# Mutations at the interface of an antibody Fv and a helix-turn-helix protein

## The starting interface

The starting design was an antibody Fv modelled with both chains against its target, a helix-turn-helix domain-containing protein. All structures and outcomes were computed rather than measured, with binding judged by how a structure predictor scored each variant's interface.

Target: MGTTNLNISVIDKRMLKQSEAASYTGLPIKHFKTACPVRPVELKQGTLLWDRRDIDLWIDDVKSGLVTDTRETILDRLG

Starting design: VH: QVQLQQSGPRLVRPSQTLSLTCAISGDSITDDDEDWNWIRQSPSRGLEWLGYTHSNSDEYNDYAVSVKSRITVNPDTSRNQFTLQLNSVTPEDTALYYCARSEGNPIPRYWGQGTLVTVSS VL: QSALTQPASVSGSPGQSITISCTGTSSDVVKLPFASWYQQHPDKAPKVLLYYTSRRASGVSSRFSGSKSGNTASLTISGLQAEDQADYHCSSTTLNGNTVFGGGTKLTVL

Numbering is sequential along each chain. Binder residues are marked VH or VL; unmarked residues are the target's.

VH Asp32, VH Asp35 and VH Asp62 formed salt bridges with Lys17, Lys33 and Lys30, respectively, while VH Asp33 sat against Lys17, Gln18 and Ser19. VL lay along a target loop, presenting aromatic side chains to Pro37, Arg39, Pro40 and Glu42.

## CDR-H1 and the other contact loops

The first variant combined VH D33S and VH E103V. The aspartate had hydrogen-bonded to the Ser19 side chain and the backbone of Gln18 and Ser19, and the glutamate had rested on Gly46. Predicted affinity decreased. The complex could not be placed reliably, and although lost hydrogen bonds were a plausible cause, neither mutation could be singled out.

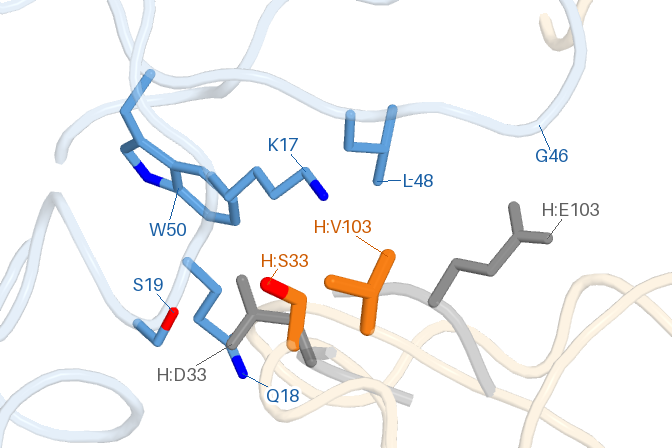
VH D33S and VH E103V are shown near Gln18, Ser19 and Gly46, with old side chains gray, new ones orange and target residues blue. Here and below, any dashes link polar atoms that lie close in one sampled model; the text counts only contacts that most of the models share.

VH D33K reversed the charge beside Lys17, while VL F34I removed a ring lying against Pro37 and Arg39. This variant was expected to be a much weaker binder. Its pose was uncertain, so repulsion from Lys17 and poorer loop packing remained only possible explanations.

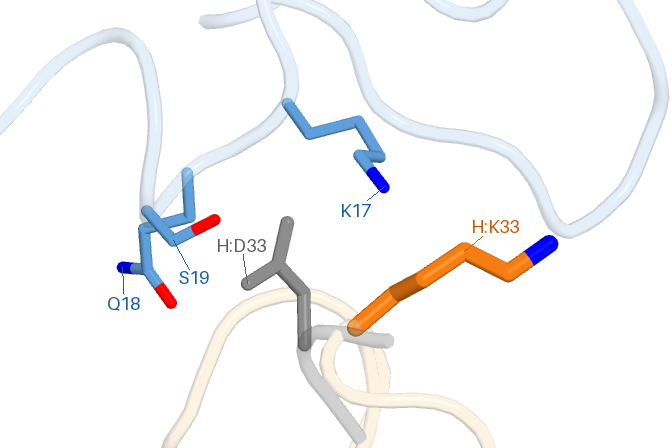
VH D33K is overlaid on the parent's pose beside Lys17, Gln18 and Ser19.

VL L95P replaced a CDR-L3 leucine that grazed Thr34. Predicted affinity was essentially unchanged. The proline also only brushed Thr34, suggesting a peripheral position. Elsewhere, VL Tyr51 gained contact with Leu48 and VL Phe34 left Pro37.

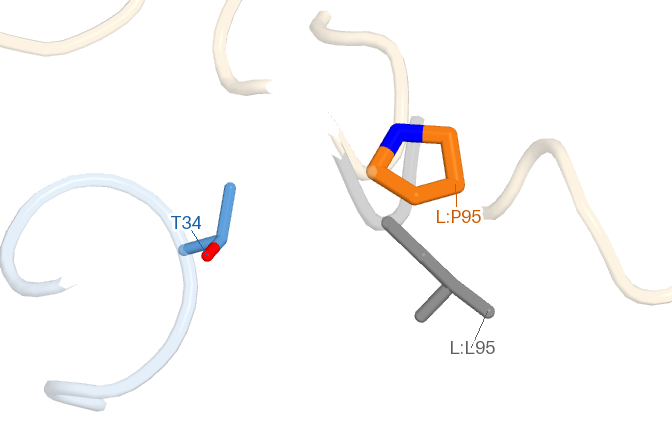
VL L95P is shown beside Thr34.

VH D33L and VH D35F put hydrophobic residues in place of the aspartates that bonded with Ser19 and Lys33, respectively. The result was far inferior by the score. No dependable pose emerged, but neither new side chain could hydrogen-bond, which probably suited this polar surface poorly.

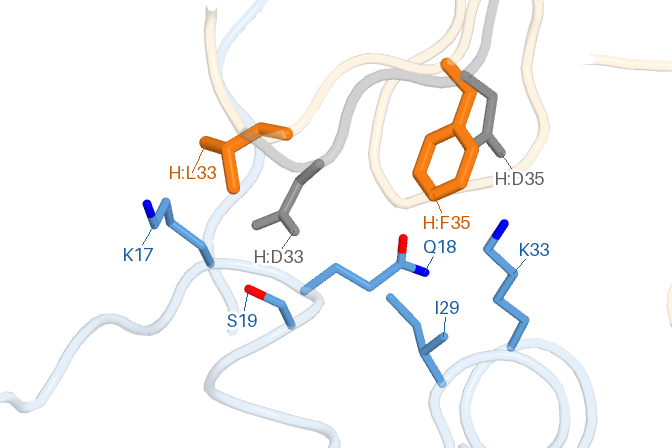
VH D33L and VH D35F are overlaid on the parent's pose near Gln18, Ser19 and Lys33.

Still on the starting sequence, VH D35Y replaced the salt-bridge partner of Lys33, and VL R55Y replaced an arginine hydrogen-bonded to the Pro40 backbone. Predicted affinity increased, and both mutations entered the parent sequence. VH Tyr35 hydrogen-bonded to Gln18, and VL Tyr55 lay against Arg39. The VL Gly97 backbone gained a hydrogen bond to Lys33, while VH Tyr60 lost contact with Ile29. Removing a positive charge near Arg39 may have helped, as may the bond to Gln18, but the two contributions were not separated.

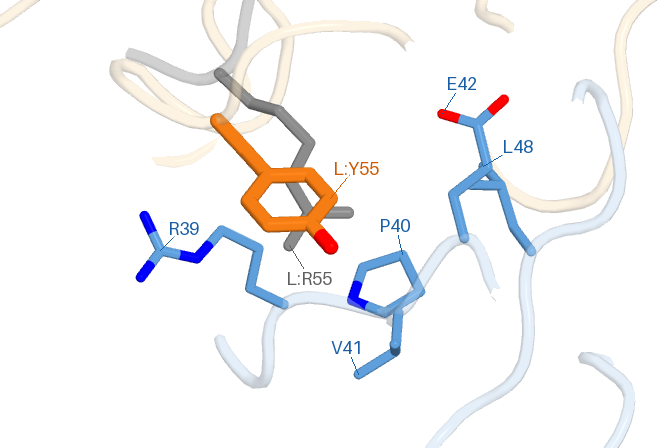
VL R55Y is shown with Arg39, Pro40 and Glu42.

## The rim around Thr34 and Pro37

VH N105H and VL T94A altered residues with only marginal contacts, the asparagine to Gln18 and Lys33 and the threonine to Thr34. The variant was level with the parent sequence by the score and was not kept. The histidine skimmed Gln18 and the alanine Thr34, probably too lightly to matter, and VL Ser58 lost its contact with Gln45.

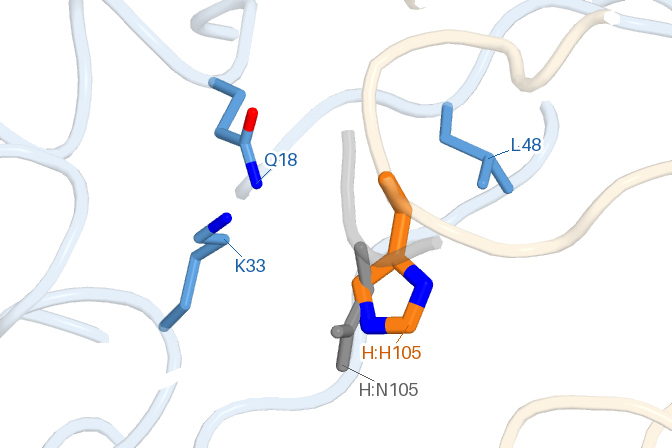
VH N105H is shown with Gln18, Lys33 and Leu48.

VL P33Y changed a CDR-L1 proline that had no consistent contact with the target. The variant was expected to be a stronger binder and became the parent sequence. The tyrosine settled against Pro37, and further packing appeared between VL Phe34 and Val38, VL Tyr51 and Glu42, and VL Tyr52 and Leu48. The larger side chain apparently reached nonpolar surface that proline could not.

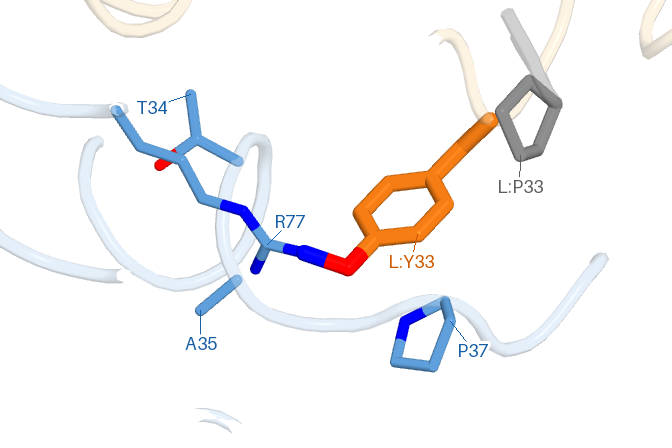
VL P33Y is shown near Thr34 and Pro37, with the old binder overlaid on the new pose.

VL L95F placed an aromatic ring where leucine had lightly touched Thr34. Predicted affinity fell. The phenylalanine reached Arg71, while VL Phe34 lost Val38 and VL Tyr52 lost Leu48. The ring may have been awkwardly bulky here, though these contacts did not clearly explain the decrease.

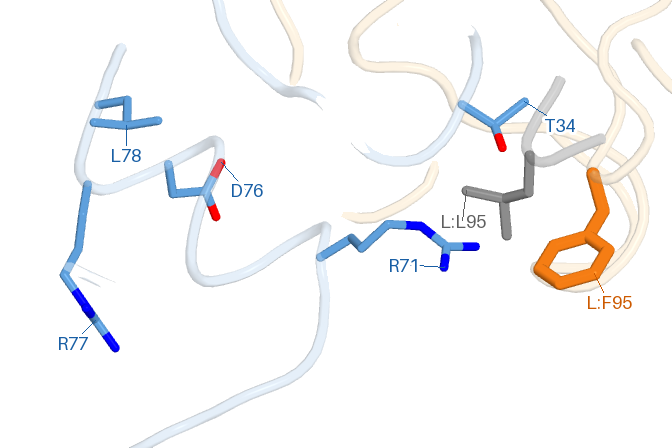
VL L95F is shown with Thr34, Arg71 and Arg77.

## CDR-L2 and Arg39

VH D32S removed an aspartate that by now only grazed Lys17, and VL S54D replaced a serine hydrogen-bonded to Arg39. Predicted affinity stayed about the same. VL Asp54 formed a salt bridge with Arg39, VH Tyr35 bonded to Lys33, and VL Tyr33 met Thr34. VL packing against Val38, Glu42 and Leu48 was lost, so gains and losses may have cancelled.

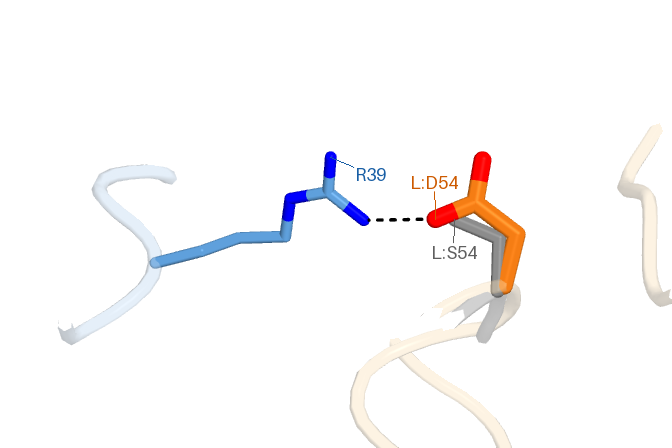
VL S54D is shown beside Arg39, with the old binder overlaid on the new pose.

VL S54D was then made alone in the same parent sequence, again replacing the serine bonded to Arg39. The two were comparable by the score. The salt bridge formed again, and VL Tyr55 touched Leu48. An ion pair may have offered little over the existing hydrogen bond, since charged groups give up favorable contact with water to pair. The comparison also suggested that VH D32S had mattered little.

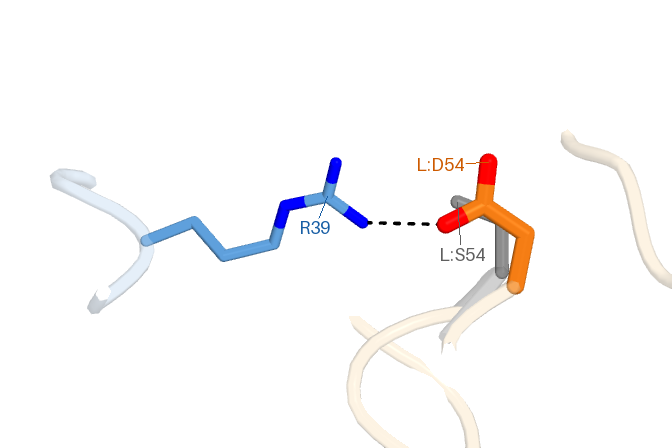
VL S54D is shown facing Arg39.

## CDR-L3 and Lys33

VL T93Y enlarged a threonine that made no lasting target contact. This variant was expected to be a weaker binder. The tyrosine pressed against Lys33 and the pose shifted. VH Arg109 met Gly46 and VL Tyr33 bonded to the Pro37 backbone, but VL Phe34 lost Pro37, Val38 and Arg39, which probably outweighed those gains.

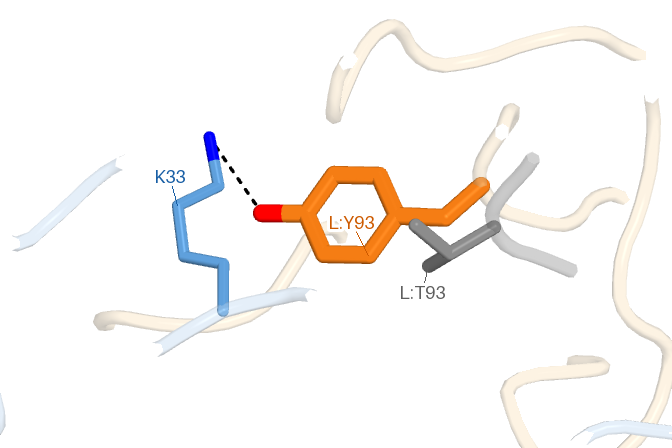
VL T93Y is shown beside Lys33.

VL T93Y was next paired with VL L95P, changing both that threonine and the leucine at the edge of Thr34. Predicted affinity roughly matched that of the parent sequence, which was retained. VL Tyr93 lay against Lys33 and Thr34, the VL Pro95 backbone bonded to Thr34, and VL Phe34 kept its contacts. Proline may have shaped the loop to accommodate the tyrosine.

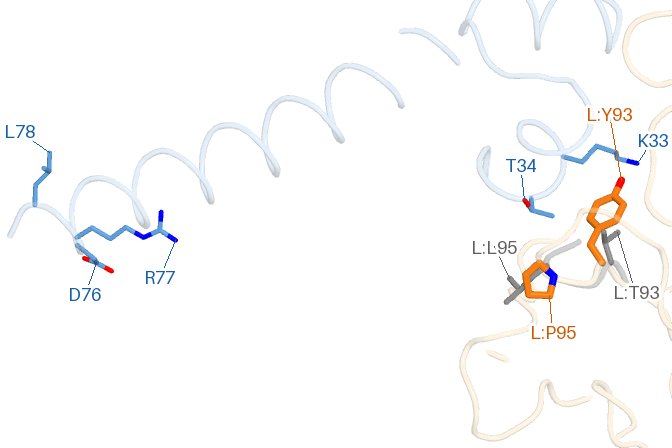
VL T93Y and VL L95P are shown with Lys33 and Thr34.

## CDR-H1, CDR-L1 and CDR-L2

VH D33Y replaced the aspartate that nestled against Lys17, Gln18 and Ser19 and hydrogen-bonded to the last of these. Predicted affinity decreased sharply. The tyrosine contacted Lys17, Thr47 and Leu49 but made no bonds to Ser19. Together with the serine, lysine and leucine variants, this single mutation suggested that the site needed a compact carboxylate to accept hydrogen bonds.

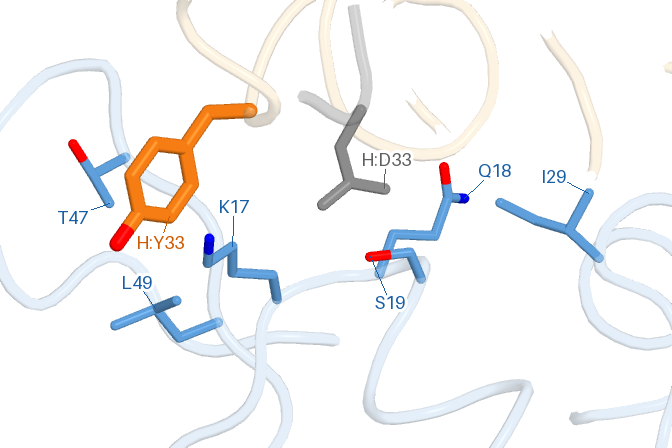
VH D33Y is shown with Lys17, Ser19, Thr47 and Leu49.

VL Y33M exchanged the tyrosine on Pro37 for methionine, and VL L95P again replaced the leucine grazing Thr34. The pair was superior by the score and was carried forward. Methionine spanned Thr34 and Pro37, proline stayed marginal, and VH Tyr35 gained a hydrogen bond to Lys33, although VL packing against Val38, Glu42 and Leu48 was lost. The flexible methionine may have fitted this rim better. VL L95P had been neutral in the starting sequence, but VL Y33M was never tested alone, so the credit remained uncertain.

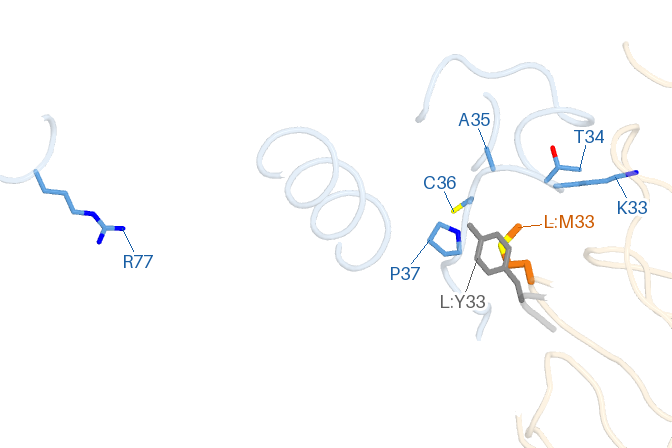
VL Y33M is shown with Thr34, Ala35 and Pro37.

In this new parent sequence, VL S54D once more replaced the serine hydrogen-bonded to Arg39. Predicted affinity held steady, and the serine was kept. The aspartate formed its salt bridge, again apparently an even exchange.

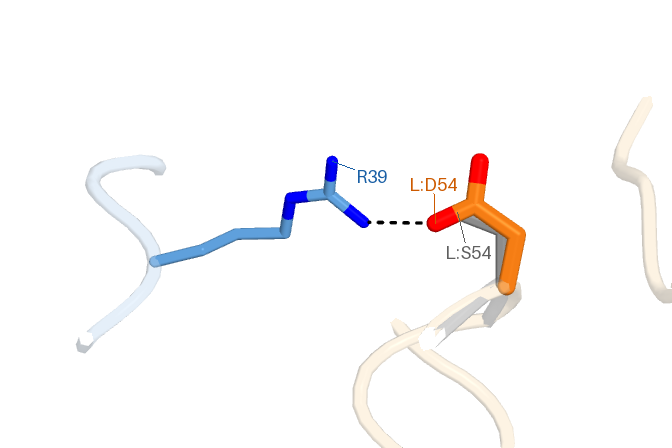
VL S54D is shown with Arg39, the old binder superimposed on the new pose.

## The whole interface

The best design carried VH D35Y, VL P33M, VL R55Y and VL L95P. It was expected to be a much stronger binder than the start, and its interface was predicted with moderate confidence.

Final design: VH: QVQLQQSGPRLVRPSQTLSLTCAISGDSITDDDEYWNWIRQSPSRGLEWLGYTHSNSDEYNDYAVSVKSRITVNPDTSRNQFTLQLNSVTPEDTALYYCARSEGNPIPRYWGQGTLVTVSS VL: QSALTQPASVSGSPGQSITISCTGTSSDVVKLMFASWYQQHPDKAPKVLLYYTSYRASGVSSRFSGSKSGNTASLTISGLQAEDQADYHCSSTTPNGNTVFGGGTKLTVL

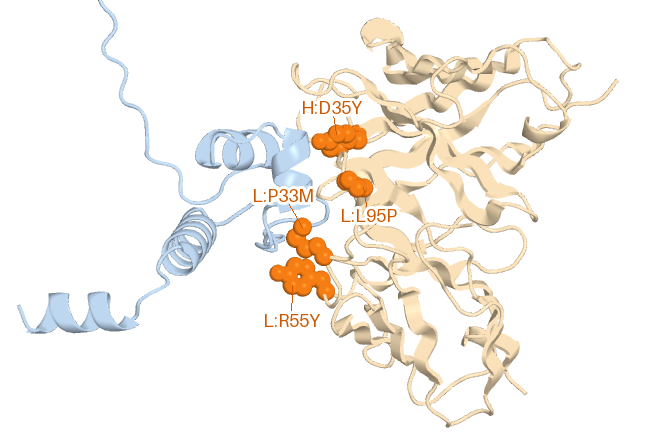
The final complex is shown with the target pale blue, the binder pale orange and side chains that differ from the start as orange spheres.

The predictions favored a polar VH surface against the target's lysine-rich face, with aspartate at VH 33 bonding to Ser19 and tyrosine at VH 35 reaching Gln18 and Lys33. Along the stretch from Thr34 to Pro40, they favored side chains that pack: methionine or tyrosine at VL 33, supported by VL Phe34, VL Tyr52 and VL Tyr55. The tyrosines at VH 35 and VL 55 were supported only as a pair. Serine and aspartate at VL 54 served Arg39 about equally. The predictions disfavored every variant that replaced VH Asp33, as well as phenylalanine at VL 95 and tyrosine at VL 93 without the accompanying VL Pro95.